Editing a nanobody against a LytTr DNA-binding domain

The starting design is a 126-residue nanobody that sits against the strands of a LytTr DNA-binding domain from Eubacteriales, with its CDR3 loop making most of the contact. All structures and binding effects here are computed rather than measured, so they may be mistaken.

Target sequence: MKDEKYIPVICGKEAAKVKVSDVVMVMKDKRKLRIVTDKKEYDYYERMERVEPFLDSRFFCCLKGCYINMEKVVSMTDQMIYFDNGFKFGLGRQNFIRARQRYKLYLKKTEINEKKACNCKQNSI

Starting design: EVQLLESGGGLVQAGDSLRLSCAASGRIFILGSMGWFRQAPGKEREFVAAIRFGTDKTYYADSVKGRFTISRDNAKNTVYLQMNSLKPEDTAIYYCAADSLLRFDEPLEEKDVDYWGQGTQVTVSS

Predicted complex (target, then binder):
């Protein structure tokens, strides 16, 4: 059983807890940070550095200012990343090759961890 | 799948206003952007306006800026195009369009459209 982690999203007088396991992607676009989840997006003024500490080993920086949650990825083909909620995201060729290689490693780790009964995250070897 | 259904087209006089609607049904939570393209007789289909879900950022072709306004309701299923100060040059078939693409800050592009409506005719007489 994994501990639930939350990203605090604070925007003036508005506040929310965003469950990390629900996050599909975190994107920095100019001065705004976008957190995409299964149901909705949060778009607010914030630095990526404030959110990065909440992102765990499921997340991968697929290009500058963009983290994807590999647990939410169902496939990568033709320079396109397909997420389990039906969204997709396109990458340039070099970034796509790197992302797909990292996703293969993630899938390999996930198989090993499912075979070991573990109540915490572990590094893959 | 997603289905798009346009409504609100018709015949109006120059200077009039018209409001188009596009209702989305099906797996609507996968929509990234929705918008409008138009095609006049003998011309290529061109971008008119789009709205990005999640951020509600809007984009307009230069030819319609200041006259057209794209919006959506809070239910997130329907997108509207308010067309004011209509000109004969606005005569076209207007197509609702949508994609499932997560992108940085950029407008809906025709090459990325995943879902098209059937189109609705707008005719502006002088």

Numbering runs sequentially along each chain, without an antibody scheme. In CDR3, Ser100 and Leu102 form backbone hydrogen bonds with target Lys88, while the binder's Leu101, Leu102 and Phe104 cover a hydrophobic surface that includes target Met25, Met27, Met80, Phe87 and Phe89. Binder Asp105 and Asp114 form salt bridges with target Lys30 and Lys88, respectively. Each variant edits the incumbent, the best binder design so far.

1. Does the Ser100Leu/Leu101Gln variant retain less affinity than the starting design? Yes, it is predicted to retain less. In the incumbent, Ser100 bonds to the backbone of target Lys88, and Leu101 lies against target Met80, Lys88 and Phe89. The variant cannot be placed reliably. Polar glutamine may suit that greasy patch poorly, though either edit could be responsible.

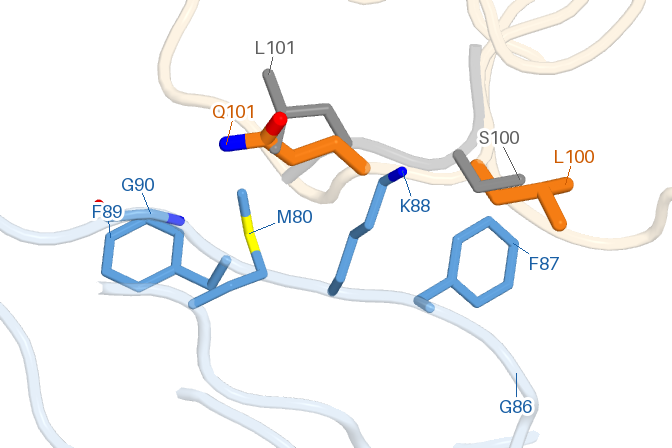
Leu101Gln and Ser100Leu, with old side chains in gray, new ones in orange and target residues, including Met80, Lys88 and Phe89, in blue. The close-ups each come from a single predicted structure, whose polar contacts are dashed; only those that persist from model to model count as bonds in the text.

2. Does Arg27His/Gly32Lys/Ser100Gly give the target a stronger partner? No, a weaker one is predicted. Binder Arg27 and Gly32 only graze the target around Asn85 to Phe87, while binder Ser100 holds a backbone bond. No dependable pose emerges afterward. Lysine might crowd the interface and glycine might loosen CDR3, but their effects cannot be separated.

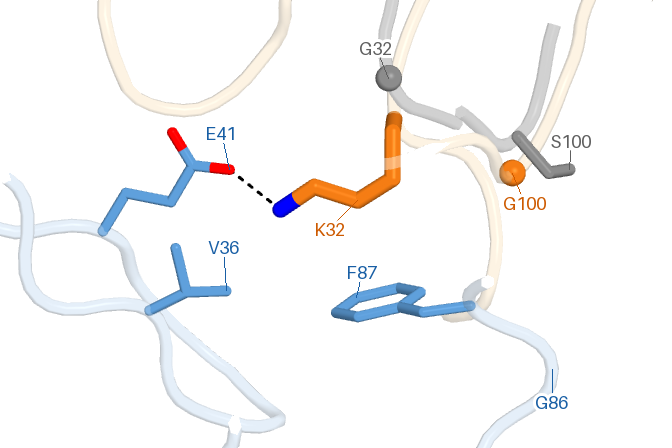
Ser100Gly and Gly32Lys with target Val36, Glu41, Gly86 and Phe87.

3. Would ordering Ile30His/Leu102Thr give me a better binder? No, the prediction is a worse one. Ile30 rests on target Gly86, and Leu102 covers target Met25, Val36 and Phe87. Both replacements are more polar, which plausibly costs hydrophobic contact, although the variant's placement is too uncertain to confirm it.

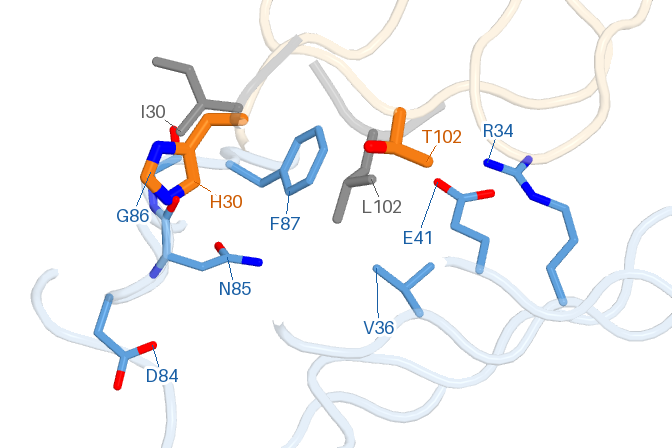
Leu102Thr and Ile30His laid onto the incumbent's pose, with target Val36, Gly86 and Phe87.

4. How does Gly32Ala/Phe53Leu rate as a change to binding? Most likely very beneficial, by prediction, and it becomes the incumbent. Alanine only brushes target Phe87, as glycine does, and position 53 gives up a faint contact with target Glu41. Nearby, binder Arg52 settles against target Arg34, while binder Thr55 shifts from that arginine to target Glu41. The edited residues' own contacts do not explain the gain, so one or both edits may act through loop shape.

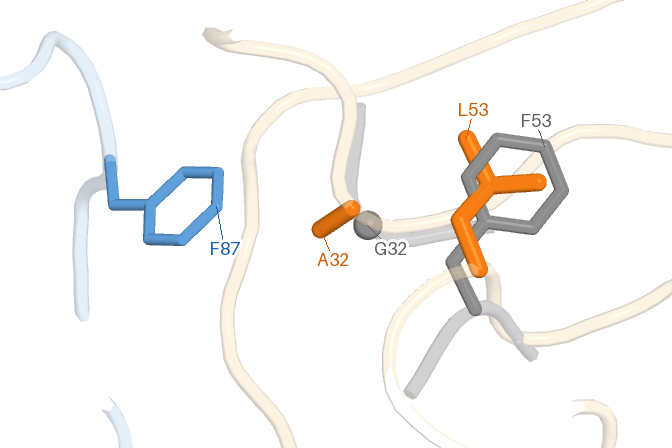
Gly32Ala and Phe53Leu with target Phe87.

5. Would Ser100Val bind more weakly than the incumbent, or more strongly? Far more weakly, the prediction says. Serine pairs its backbone with target Lys88, whereas the valine variant has no trustworthy pose. This lone edit shows that the side chain matters even where the bond comes from the backbone. Valine branches close to the main chain and may hinder the pairing.

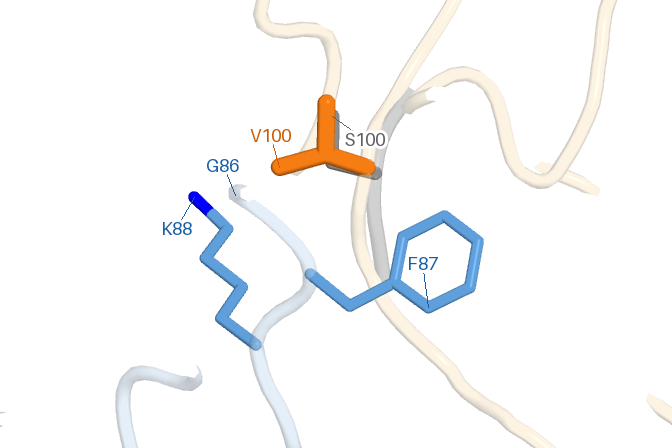
Ser100Val with target Gly86, Phe87 and Lys88.

6. Does Leu101Asn/Leu102Asp retain less affinity than the incumbent? Yes, its predicted affinity is much lower. Together the leucines cover target Val36, Met80, Phe87, Lys88 and Phe89, and their replacements leave the binding position unresolved. Burying an amide and a charge on a mostly nonpolar surface would probably cost them their bonds to water for little return.

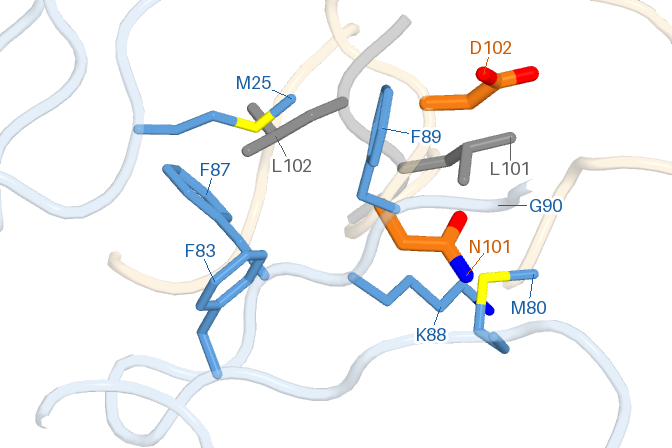
Leu102Asp and Leu101Asn laid onto the incumbent's pose, with target Met25, Met80, Phe87 and Phe89.

7. Does Ile30Thr offer the target a stronger partner? Yes, it is predicted to, and the edit carries forward. Both isoleucine and threonine rest against target Gly86, so the contacts leave the gain unexplained. The new side chain keeps the branched shape but is smaller and more polar.

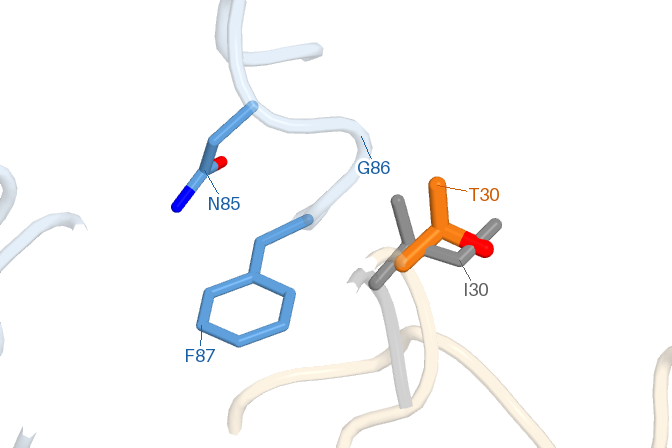
Ile30Thr with target Asn85, Gly86 and Phe87.

8. Would I get a better binder from Ala32Leu/Thr55Asn/Phe104Asn? No, a far worse one is expected. Phe104 spans target Met27, Asp29, Leu63 and Phe89, whereas asparagine makes only glancing contacts. Binder position 32 leans on target Phe87 before and after, and position 55 keeps target Glu41 but loses Asp43. Removing the ring looks the likeliest cause, though it is not tested alone.

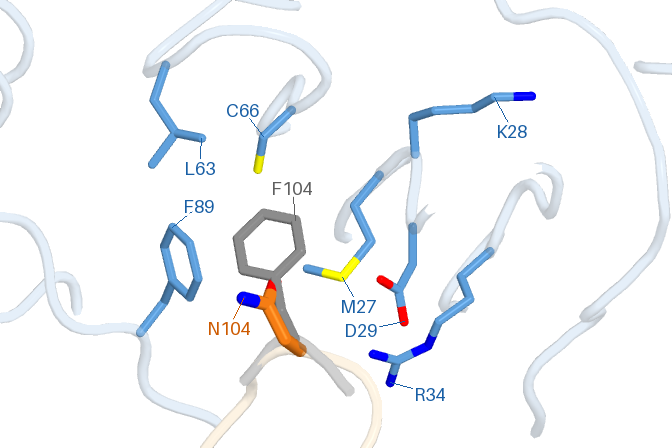
Phe104Asn with target Met27, Asp29, Leu63 and Phe89.

9. How does Leu102Phe rate for binding? Very harmful, according to the prediction. Leucine fits against target Val36 and Phe87 while its backbone bonds to target Lys88. With phenylalanine, no convincing pose appears. Hydrophobicity alone seems insufficient here, and the ring may be too bulky to let the backbones meet.

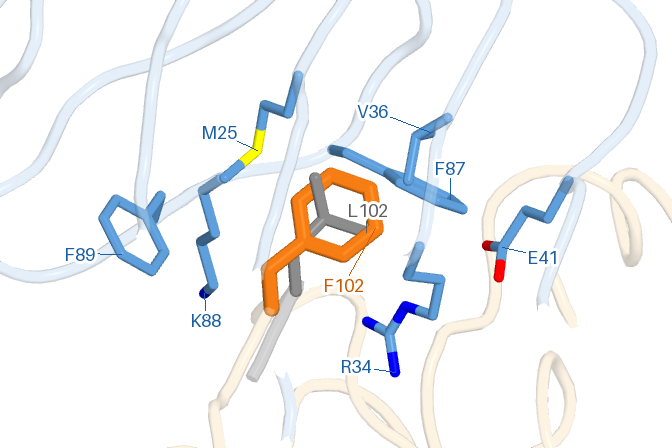
Leu102Phe with target Met25, Val36, Phe87 and Lys88.

10. Would Thr55Asn/Lys57Thr/Ser100Asn bind more weakly or more strongly? More strongly, by prediction, making it the new incumbent. Where Thr55 simply rests on target Glu41 and Asp43, asparagine hydrogen-bonds to both, and binder Gly54 gains a backbone bond with target Glu41. Asn100 keeps the backbone bond to target Lys88 and adds packing against it. Position 57 has no lasting contact either way. The new bonds plausibly help, but no single edit can take the credit.

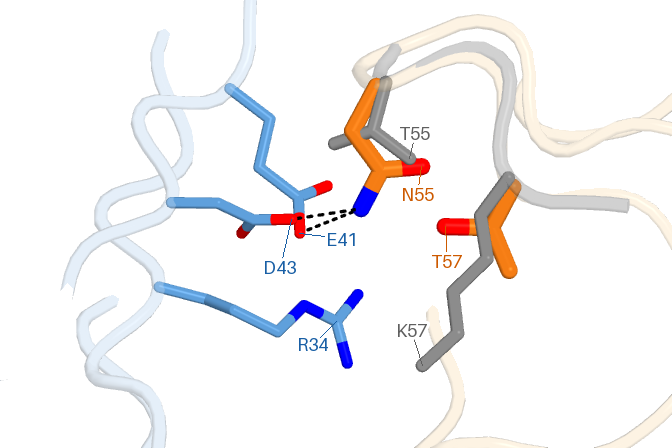
Thr55Asn and Lys57Thr with target Arg34, Glu41 and Asp43.

11. Does Thr30Tyr/Gly54Arg/Asp105Tyr hold less affinity than the incumbent? Yes, far less in the prediction. Thr30 touches target Gly86, Gly54 pairs with the backbone of target Glu41, and Asp105 makes a hydrogen bond with target Asp29 and a salt bridge with target Lys30. The variant has no reliable placement. Crowding by the large side chains or loss of the negative charge could be to blame.

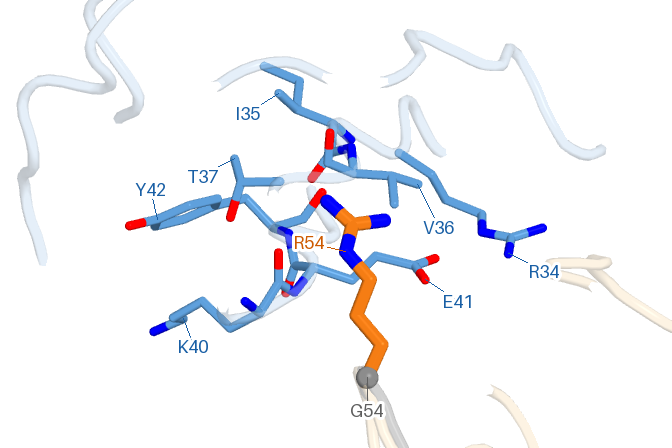
Gly54Arg laid onto the incumbent's pose, with target Val36, Lys40 and Glu41.

12. Is Phe29Tyr/Gly54Trp/Asp105Asn a stronger partner for the target? No, it is modelled as a much weaker one. Tryptophan reaches target Asp38, Lys39, Lys40 and Phe87 but loses glycine's backbone bond with target Glu41. Asn105 keeps the bond to target Asp29 and forfeits the salt bridge, while position 29 remains marginal. The added bulk apparently cannot repay the lost polar interactions.

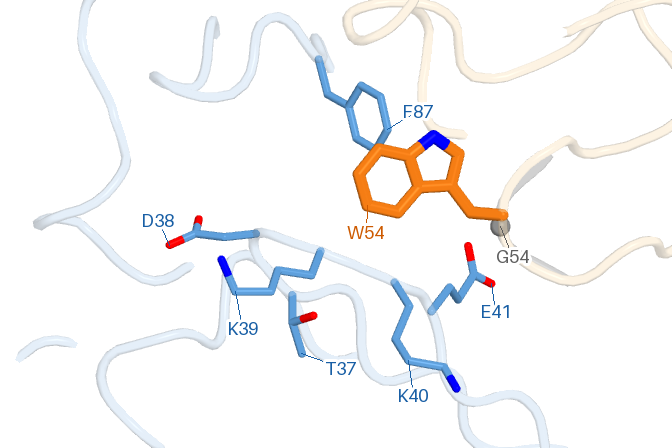
Gly54Trp with target Asp38, Lys39, Lys40, Glu41 and Phe87.

13. Would ordering Gly54Ser/Asp114Ser get me a better binder? No, a far worse one is predicted. Ser54 hydrogen-bonds to target Glu41, but the backbone pairing disappears, and binder Asn55 loses its hold on that glutamate. Ser114 scarcely reaches target Lys88, where aspartate forms a salt bridge. Either the disturbed CDR2 or the missing charge could account for the drop.

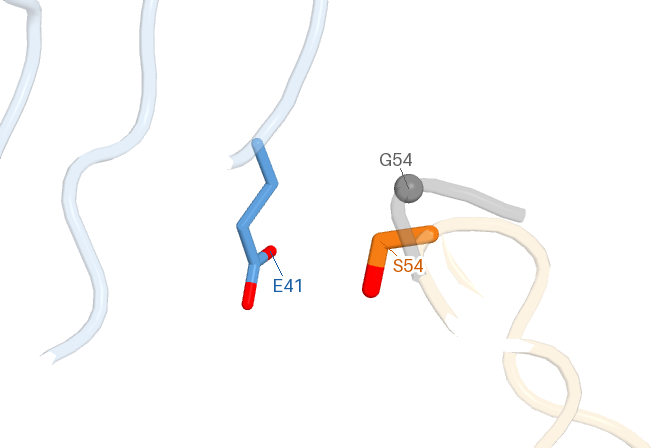
Gly54Ser with target Glu41.

14. How should Thr30Arg/Ala32Leu/Leu101Gln be rated? As very harmful to predicted binding. Thr30 and Ala32 sit on target Gly86 and Phe87, and Leu101 on target Met80, Lys88 and Phe89. The variant's own contacts are too uncertain to read. Every polar replacement of Leu101 so far accompanies a loss, suggesting a need for hydrophobicity, though always alongside other edits.

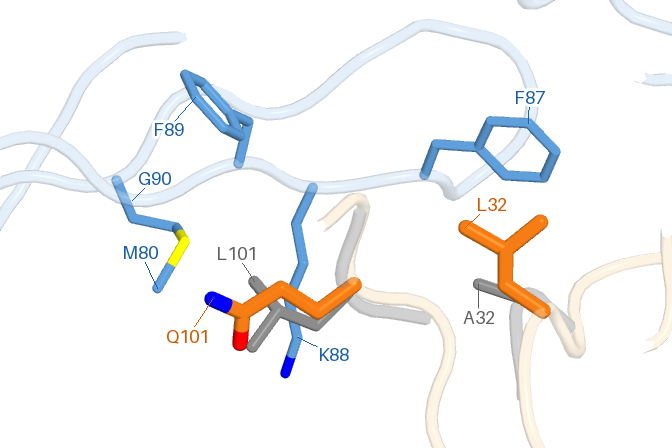
Leu101Gln and Ala32Leu with target Met80, Phe87, Lys88 and Phe89.

15. Would Thr30Ile/Leu102Val/Leu108Pro weaken binding or strengthen it? It is predicted to strengthen it, and all three edits carry forward. Val102 keeps its backbone bond and its contacts with target Met25 and Phe87, trading target Val36 for Met27 and Phe89. The restored Ile30 meets target Asp38 and Phe87 instead of Gly86, and position 108 still has no steady contact. Binder Phe29 settles onto target Asn85 and Gly86, and binder Arg52 gains a salt bridge with target Glu41, though some packing is lost elsewhere. Compact valine may let the loops reseat, but the gain belongs to the combination.

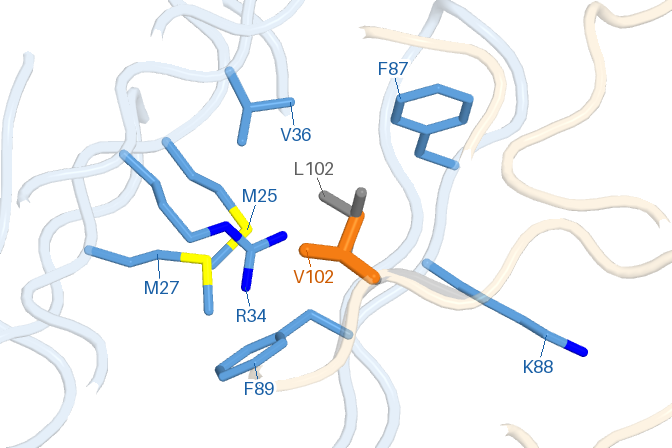
Leu102Val with target Met25, Met27, Val36, Phe87 and Phe89.

16. Does Leu31Ile/Phe104Gly retain less affinity than the incumbent? Yes, much less is predicted. Position 31 skims target Phe87 either way. Phe104 lies on target Met27, Asp29 and Phe89, whereas glycine hardly reaches the surface, and CDR1 also loses some packing. As with asparagine at 104, the likely problem is an uncovered hydrophobic patch.

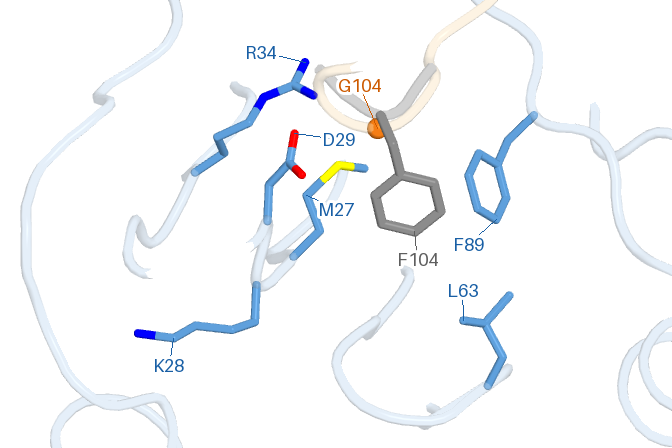
Phe104Gly with target Met27, Asp29, Leu63 and Phe89.

17. Does Ile30Val/Arg103Lys/Asp105Lys give the target a stronger partner? No, a far weaker one is expected. Val30 contacts target Gly86 instead of Asp38 and Phe87, and binder Phe29 loses its packing. Lys103 preserves the backbone bond to target Arg34, but Lys105 loses both the bond to target Asp29 and the salt bridge with target Lys30. Reversing the charge beside that lysine is a plausible cause, although the CDR1 changes may contribute.

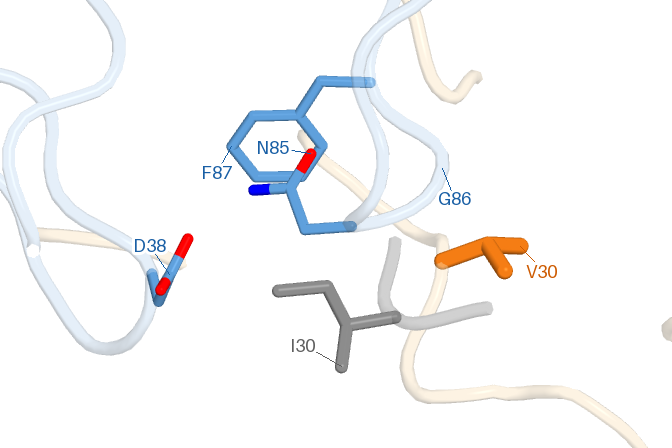
Ile30Val with target Asp38, Asn85, Gly86 and Phe87.

The best design overall is variant 15, predicted to bind far better than the start and with a confidently modelled interface. It carries Gly32Ala/Phe53Leu/Thr55Asn/Lys57Thr/Ser100Asn/Leu102Val/Leu108Pro, with position 30 back at isoleucine.

Final design: EVQLLESGGGLVQAGDSLRLSCAASGRIFILASMGWFRQAPGKEREFVAAIRLGNDTTYYADSVKGRFTISRDNAKNTVYLQMNSLKPEDTAIYYCAADNLVRFDEPPEEKDVDYWGQGTQVTVSS

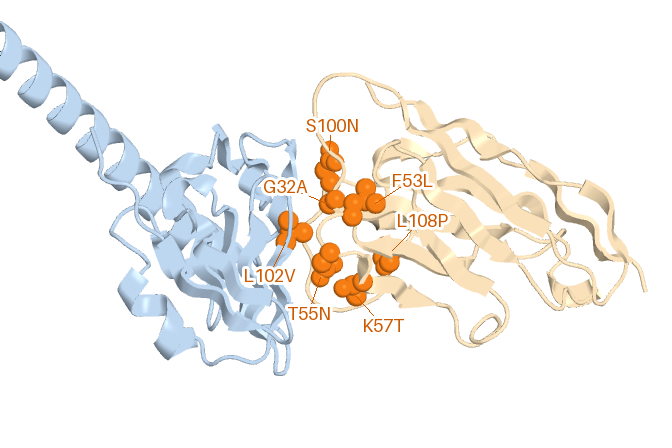
The whole final complex, with the target in pale blue, the binder in pale orange and side chains that differ from the start as orange spheres.

The predictions favor a CDR3 that pairs its backbone with target Lys88 and covers the neighboring hydrophobic surface. That means asparagine or serine at binder position 100, leucine at 101, valine or leucine at 102 and phenylalanine at 104. They also favor keeping aspartates at 105 and 114, opposite target Lys30 and Lys88.

In CDR2, the favored Arg52, Gly54 and Asn55 meet target Glu41 and Asp43 with a positive charge, a backbone bond and a hydrogen-bonding amide. In CDR1, isoleucine or threonine fits at 30, depending on context, and alanine at 32 is favored together with leucine at 53.

The clearest things to avoid are valine at 100 and phenylalanine at 102, each predicted to be very harmful alone. Combined edits also argue, less directly, against polar residues at 101 or 102, bulky ones at 30 or 32, replacing Gly54, removing the ring at 104 and giving up the negative charge at 105 or 114.